The target is a DUF7606 domain-containing protein from Gammaproteobacteria.

Target sequence: MDESTVVRKAVNYNCGHGQRLKVTYGFNKQGLPTYAQAYLSGKTRFMPINLYLSDMVGTTFGDDNNFSLHTAGITSKKYRADIQVQSPSSEIIYKSCSAR

Starting antibody Fv, with heavy (HC) and light (LC) chains each numbered sequentially: VH: EVQLQQSGTVLARPGTSVKMSCKASGYNFLLSRMHWVKQRPGQGLEWIGSIQVFRGRKNYKQKFKGKAKLTAVTSASTAYMEVNSLTNEDSAVYYCTRPDLSDGNAYWGQGTLVTVSA VL: DIQMTQTTSSLSASLGDRVTIGCRASQDNGNVVNWYQQKPDGAVRLLIYYDDNLSSGVPSRFSGSGSGTHFSLTISNLEQEDIGTYFCHQSSVYSRTFGSGTKLEIK

In silico complex, binder last:
Amino acid sequence: MDESTVVRKAVNYNCGHGQRLKVTYGFNKQGLPTYAQAYLSGKTRFMPINLYLSDMVGTTFGDDNNFSLHTAGITSKKYRADIQVQSPSSEIIYKSCSAR
Amino acid sequence: EVQLQQSGTVLARPGTSVKMSCKASGYNFLLSRMHWVKQRPGQGLEWIGSIQVFRGRKNYKQKFKGKAKLTAVTSASTAYMEVNSLTNEDSAVYYCTRPDLSDGNAYWGQGTLVTVSA
Amino acid sequence: DIQMTQTTSSLSASLGDRVTIGCRASQDNGNVVNWYQQKPDGAVRLLIYYDDNLSSGVPSRFSGSGSGTHFSLTISNLEQEDIGTYFCHQSSVYSRTFGSGTKLEIK
Repeated sequence: MDESTVVRKAVNYNCGHGQRLKVTYGFNKQGLPTYAQAYLSGKTRFMPINLYLSDMVGTTFGDDNNFSLHTAGITSKKYRADIQVQSPSSEIIYKSCSAR
Repeated sequence: EVQLQQSGTVLARPGTSVKMSCKASGYNFLLSRMHWVKQRPGQGLEWIGSIQVFRGRKNYKQKFKGKAKLTAVTSASTAYMEVNSLTNEDSAVYYCTRPDLSDGNAYWGQGTLVTVSA
Repeated sequence: DIQMTQTTSSLSASLGDRVTIGCRASQDNGNVVNWYQQKPDGAVRLLIYYDDNLSSGVPSRFSGSGSGTHFSLTISNLEQEDIGTYFCHQSSVYSRTFGSGTKLEIK
């Protein structure tokens, strides 16, 4: 899979407990995801696609030792699926997030 | 070459348990997730759950919580599923599968047939 | 959970035909759909992932399409080896659902 980004898409989410989150996604020229980026815990966090934990049933950005974002399969044409975000300690910090 | 080799056919009595295996080769088993799927005779496919091998983190479909138990042994590159309190409804073929986005493919084991009869 | 409906349970077609197998989601949640083939001997393989991406090693006569709640798999120039059952599949963070399957036979 080509991991070079050629297009970016941004999504605003409404999450549980009244939280809001904006995520920017990168996609390659095949339309497959390459990264997610969001302001988390006081800093902009860059979460590259995790090709080991991503599969045909779901996409994971980041890893278990860092912030991670979990969603369904997404493409540059369909990138507004629900998401969940975990801290480096694997605590869920954004839950029940739906695109606005 | 990625291969998922599943354990053989099981004939079991109601009320007992069965533990089946899925031995993986040809990829980094430790950093991956393994999924399990049930298919009753003449019926469609039904997702059971998955295990993230490194952390041992498990996700189950609600109806299978407490019914199926997923484990993995990294030194043997083998994922396991145990199904307890067997009834006739548990008679099925059980598949392990590893979908891999980077490869643009999904690898499936050959299936394990479990038959539960008195 | 999203229900995935394949209203056609079996389909009979001739060699060389163009065949379209349909799948409908109970609601539009914006998620992608995958397609799987199960051969008569039980072997399962991925054909199409993320709506319209051809899986590795799958012949180009297979294609996927769909939008909203309607999805389809098309097989052009049907061959004997295409006998089997075809399942659509959708997943999200919260659910993973297969369609009931469409059995394809050659007459």

Every structure and binding effect described here is predicted, not measured.

The first variant is HC Arg98Met, at a CDR-H3 arginine with no lasting target contact. Taken alone, it is predicted to bind far less tightly than the starting template. No reliable pose emerges. Contacts do not explain this, though the arginine may support the loop's shape.

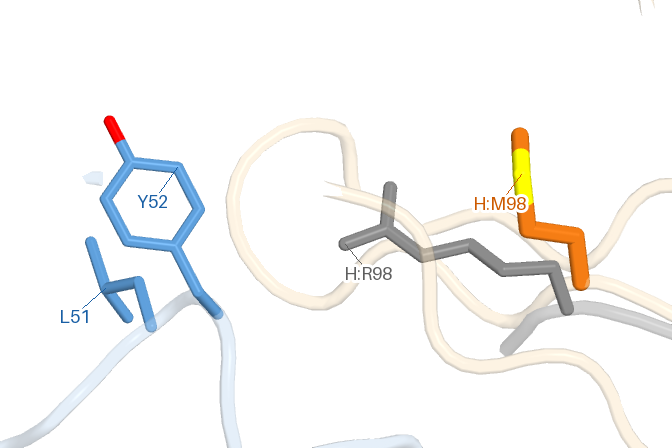
HC Arg98Met near target Leu51 and Tyr52, with the old side chain gray, the new one orange and target residues blue. In every panel, a dashed line is a polar contact in that particular model; the text counts only contacts that most of the models share.

HC Asn105Trp replaces a CDR-H3 residue that grazes target Met56. The predicted outcome for target engagement is a large loss. The complex cannot be modelled with confidence, perhaps because the indole needs more room than this spot offers.

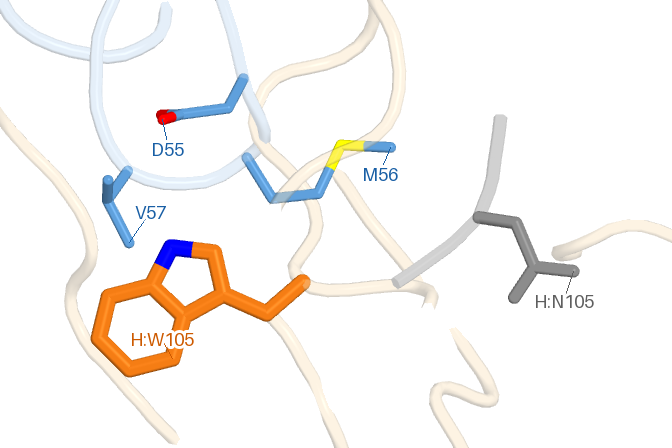
HC Asn105Trp, laid onto the template's pose, with target Asp55, Met56 and Val57.

Next come HC Asn28Trp, His35Ile and Asp100Met. Asn28 has no steady contact, His35 in CDR-H1 hydrogen-bonds to target Asp55, and Asp100 brushes target Met56. Here is the call: predicted binding is sharply down, with no dependable pose. Isoleucine cannot replace the histidine's hydrogen bond, a plausible cost, but the edits are not tested separately.

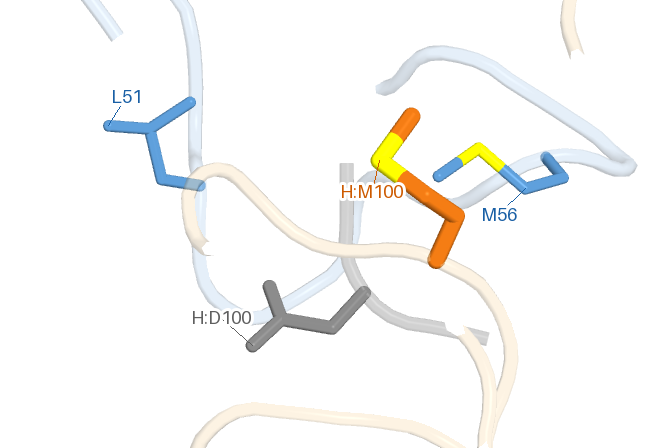
HC Asp100Met, laid onto the template's pose, with target Leu51 and Met56.

HC Leu31Val, Ser102Arg and Gly104Asn change residues that respectively rest on target Tyr52, touch target Leu51 and skim target Met56. Ser102 also bonds backbone to backbone with target Met1. The combination weakens predicted binding. The side-chain contacts persist, but the Met1 bond disappears and LC Val32 leaves target Lys78. Arginine may suit the greasy surroundings of HC position 102 poorly.

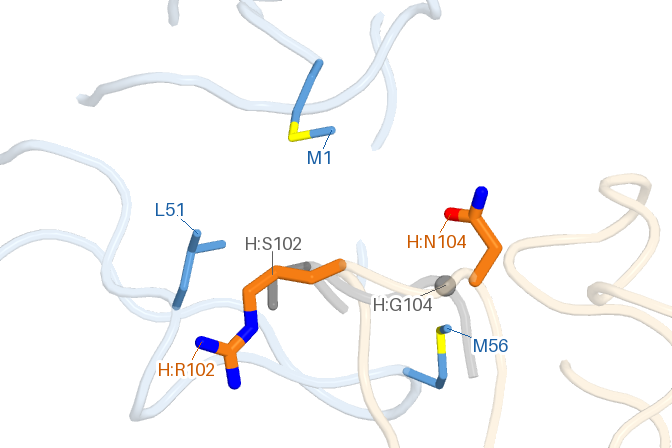
HC Ser102Arg and Gly104Asn with target Met1, Leu51 and Met56.

HC Ser102Tyr revisits that site, alongside HC Arg57Gly and LC Ser92Lys. Arg57 lies at the fringe of target Asp64, Gln86 and Ser90, and Ser92 just reaches target Ala72. Taken as a whole, this variant is expected to bind far less tightly than the template. Its placement is uncertain, leaving no way to tell which edit is responsible.

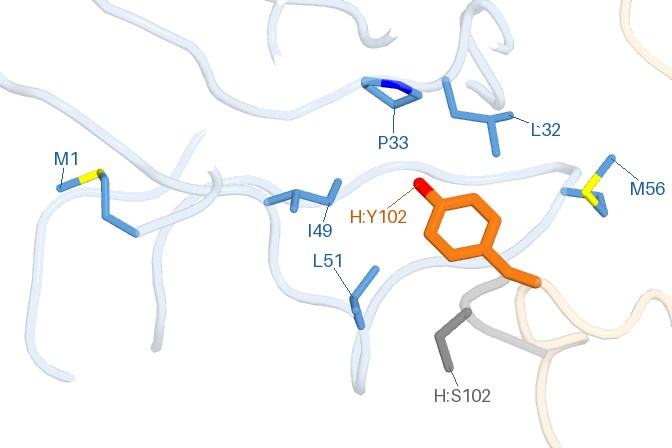
HC Ser102Tyr with target Met1, Leu32, Pro33, Ile49, Leu51 and Met56.

LC Tyr94Phe removes the hydroxyl from a CDR-L3 residue that lies against target Asp82 and hydrogen-bonds to the backbone of target Ser96. The computed outcome is a large loss, and no convincing pose remains. Since the ring is retained, hydrogen bonding by this side chain probably matters.

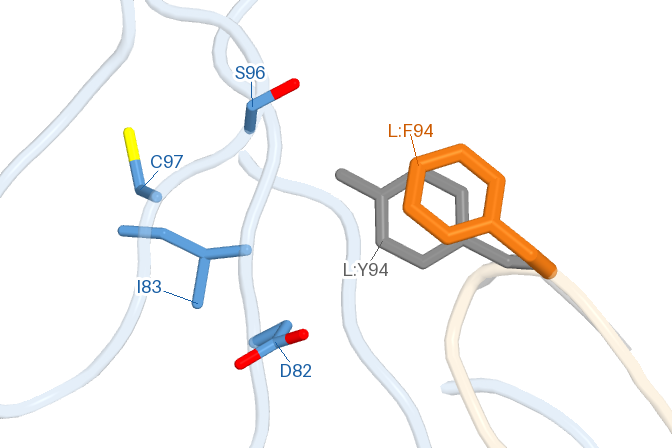
LC Tyr94Phe with target Asp82, Ile83, Ser96 and Cys97.

LC Arg96Gly removes a CDR-L3 side chain that only glances off target Val57. Here is the call: predicted binding is sharply up, and this variant becomes the template. Glycine makes no steady contact, but HC His35 now nestles against target Asp55 and Val57, and LC Ser91 bonds to the backbone of target Gly73. Some contacts go, including the bond from HC Arg33 to the backbone of target Leu53. The bulky, charged arginine probably kept its neighbours from settling around Val57.

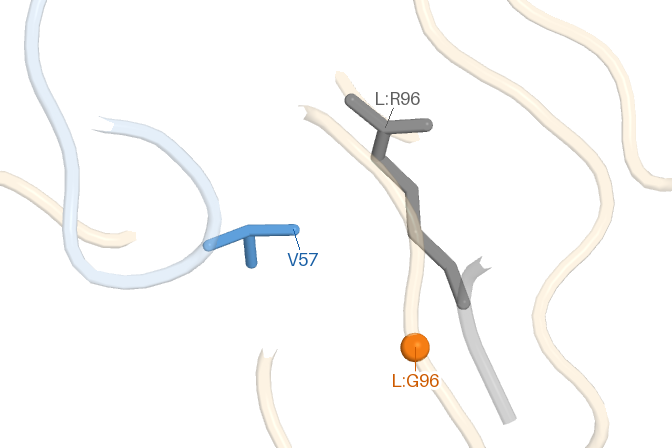
LC Arg96Gly with target Val57.

HC Leu31Thr and Leu101Met are combined with LC Val32Ala. The old residues contact, in order, target Tyr52; target Met1, Ser54 and Asp55; and target Gly73 and Lys78. The set greatly weakens predicted binding. Thr31 keeps Tyr52, Met101 trades Ser54 for target Leu32 and Pro33, and Ala32 gains a backbone bond to Gly73 but loses Lys78. LC Asp51 also stops leaning on Lys78. Thinner coverage of that lysine may contribute, although no edit is isolated.

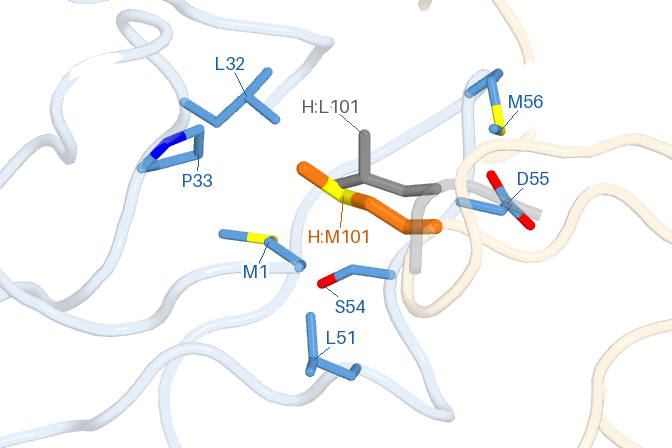
HC Leu101Met with target Met1, Leu32, Pro33, Ser54 and Asp55.

The next variant carries HC Ser32Gly, Gln52Ala and Ser102Leu. Ser32 grazes target Tyr52, Gln52 sits against target Leu53 and hydrogen-bonds to target Asp64, and Ser102 still meets target Met1 and Leu51. Taken as a whole, this variant is predicted to bind more tightly than the template, and its edits are carried forward. Gly32 bonds backbone to backbone with Leu51, while HC Leu30 and Leu31 gain contact with Tyr52 and Leu51 respectively. Ala52 hardly reaches the target, and Leu102 swaps the Met1 backbone bond for nonpolar contact with that residue. Glycine may let CDR-H1 approach more closely, but the gain belongs to the whole set.

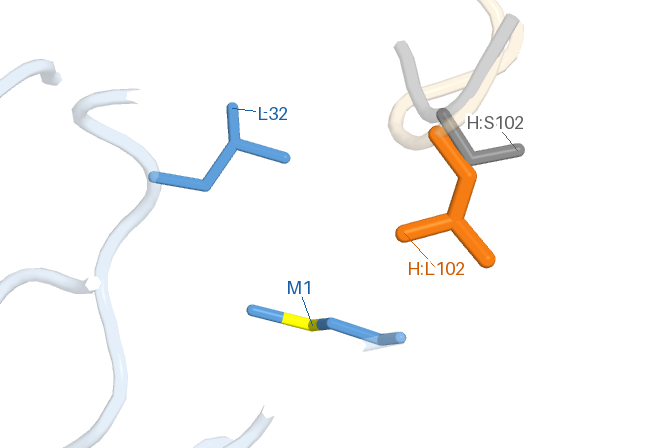
HC Ser102Leu, with the old binder laid onto the new pose, beside target Met1 and Leu32.

HC Gly32Leu, at the residue bonded to target Leu51, joins LC Tyr50Lys and Tyr94Asp. Tyr50 in CDR-L2 covers target Met56 and Thr75 and bonds to the Met56 backbone. Tyr94 now touches target His70 and hydrogen-bonds to it and to target Thr60. The predicted outcome is a large loss, without a trustworthy pose. Crowding at the glycine site or losing either tyrosine could account for it.

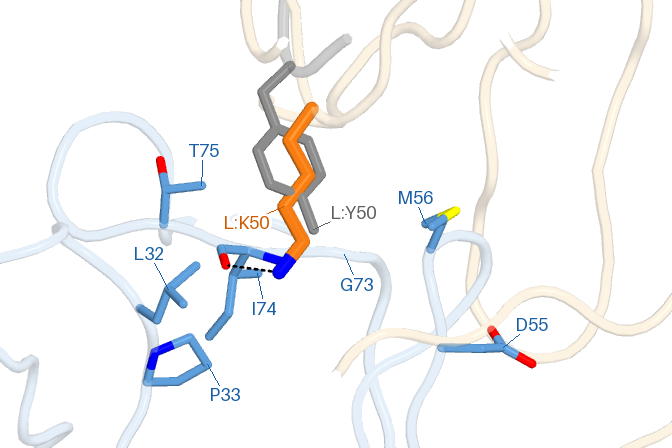
LC Tyr50Lys with target Asp55, Met56, Gly73, Ile74 and Thr75.

HC Phe54Trp and Arg55Glu in CDR-H2 accompany LC Ser95Leu. Phe54 rests on target Tyr52, Arg55 forms a salt bridge with target Asp64, and Ser95 skims target Val57. Here is the call: predicted binding is about flat, so the template stays. Trp54 and Leu95 keep their predecessors' contacts, while Glu55 touches target Leu53 and brings a like charge near Asp64. The salt bridge appears dispensable, unless other changes offset its loss.

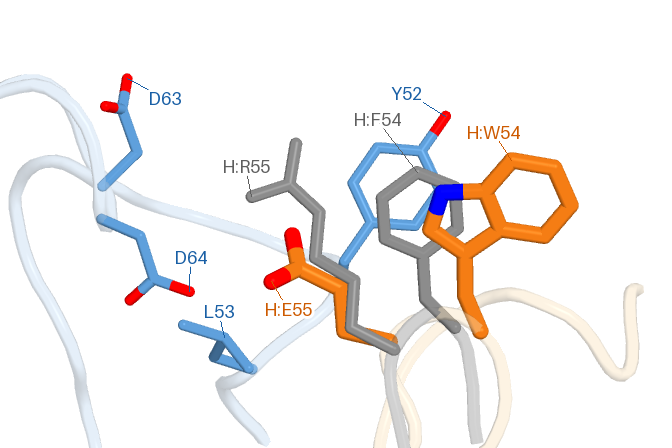
HC Arg55Glu and Phe54Trp with target Tyr52, Leu53, Asp63 and Asp64.

HC Arg33Leu and Arg55Asn arrive with LC Asn31Ala and Val32Phe in CDR-L1. Arg33 lies against target Asp55, and Arg55 pairs with target Asp64. Asn31 makes a backbone hydrogen bond with target Lys78, and Val32 touches that lysine and target Gly73. The combination improves predicted binding and becomes the template. Leu33 spreads along target Leu53, Ser54 and Asp55, Asn55 hydrogen-bonds to Asp64, and Ala31 keeps the backbone bond. Phe32 extends its reach to target Ile74 and Thr75. New backbone bonds join HC Gly32 to target Tyr52 and LC Asn29 to target Asp82, though LC Asp52 loses a salt bridge to target Lys77. Broader nonpolar coverage of both target loops is a likely reason, with individual shares unknown.

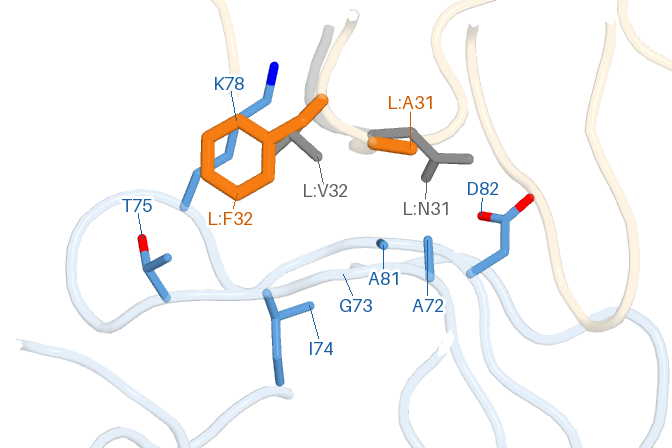
LC Val32Phe and Asn31Ala with target Gly73, Ile74, Thr75, Lys78 and Asp82.

LC Tyr49Ser shrinks a framework residue that presses on target Met56. Taken alone, this variant is expected to bind about as tightly as the template, which is kept. Serine scarcely reaches Met56, and LC Tyr50 loses its bond to that residue's backbone. However, HC Pro99 gains contact with target Asp55 and LC His89 with target Val57, which may compensate.

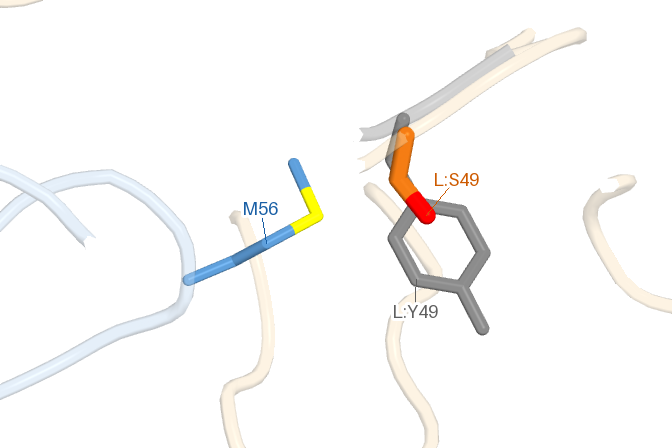
LC Tyr49Ser with target Met56.

HC Leu30Phe and Leu101Glu are joined by LC Asn29Ser. Leu30 contacts target Tyr52, Leu101 contacts target Asp55, and Asn29 bonds backbone to backbone with target Asp82. The computed outcome is a large loss. Those contacts all survive, and Glu101 adds contact and a backbone-directed hydrogen bond with target Met56. Elsewhere, HC Leu102 leaves target Met1, and LC Tyr94 loses bonds to target Gln84 and Gln86. A partly buried carboxylate beside Asp55 is a plausible but unisolated cost.

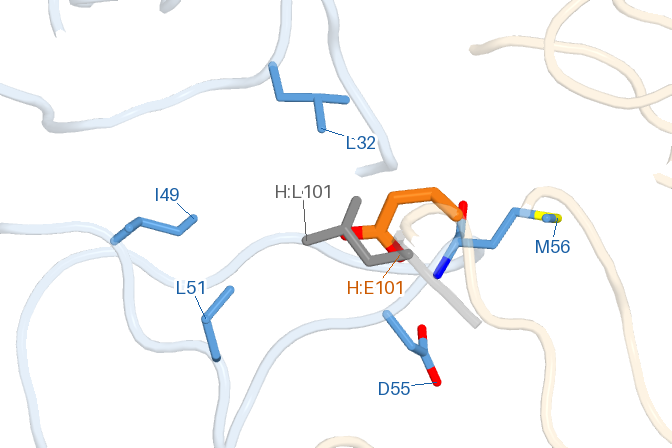
HC Leu101Glu with target Leu32, Ile49, Leu51, Asp55 and Met56.

LC Tyr94Arg replaces a residue that now hydrogen-bonds to target His70, Gln84 and Gln86 and lies against the first two. Here is the call: predicted binding is about flat, and the template is unchanged. Arginine keeps the His70 and Gln86 bonds, while neighbouring LC Val93 picks up Gln84 and target Asp82. Given the earlier phenylalanine and aspartate variants, a long hydrogen-bond donor seems to matter more than a ring, although the templates differ.

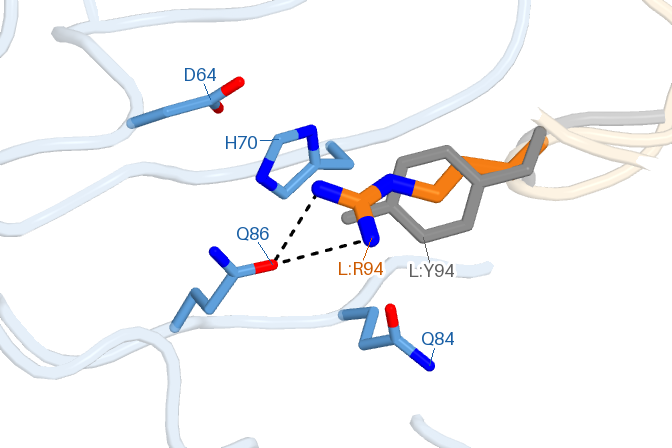
LC Tyr94Arg with target Asp64, His70, Gln84 and Gln86.

The best design overall carries HC Ser32Gly, Arg33Leu, Gln52Ala, Arg55Asn and Ser102Leu with LC Asn31Ala, Val32Phe and Arg96Gly. It is predicted to bind far better than the start, with a confidently modelled interface.

Its sequence is: VH: EVQLQQSGTVLARPGTSVKMSCKASGYNFLLGLMHWVKQRPGQGLEWIGSIAVFNGRKNYKQKFKGKAKLTAVTSASTAYMEVNSLTNEDSAVYYCTRPDLLDGNAYWGQGTLVTVSA VL: DIQMTQTTSSLSASLGDRVTIGCRASQDNGAFVNWYQQKPDGAVRLLIYYDDNLSSGVPSRFSGSGSGTHFSLTISNLEQEDIGTYFCHQSSVYSGTFGSGTKLEIK

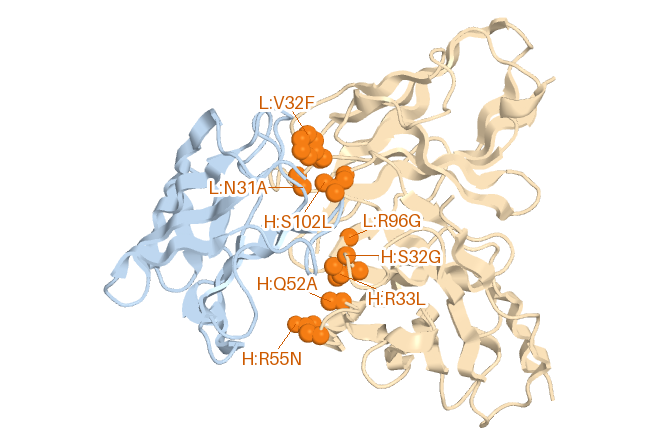
The whole final complex, with the target pale blue, the binder pale orange and side chains that differ from the start as orange spheres.

The predictions favor a binder that closely wraps the target loop from Leu51 to Val57. Nonpolar side chains at HC 30, 31, 33 and 54 cover its first part, glycine at HC 32 offers backbone bonds, and HC His35 hydrogen-bonds to target Asp55. HC Pro99 and LC Leu46, Tyr50 and Ser91 enclose target Met56 and Val57. The clearest single-edit gain comes from leaving room nearby with glycine at LC 96.

On the target's Gly73 to Lys78 loop, the favored arrangement is an aromatic residue at LC 32, with LC Asp51 pairing with the lysine. The strand residues His70, Gln84 and Gln86 of the target suit a long donor, tyrosine or arginine, at LC 94. The ring at LC 49 and the positive charge at HC 55 appear optional.

The predictions argue against methionine in place of HC Arg98, tryptophan at HC 105 and phenylalanine at LC 94. More tentatively, since the evidence comes from combined edits, they discourage an acid at HC 101, arginine or tyrosine at HC 102, and giving up HC His35 or LC Tyr50.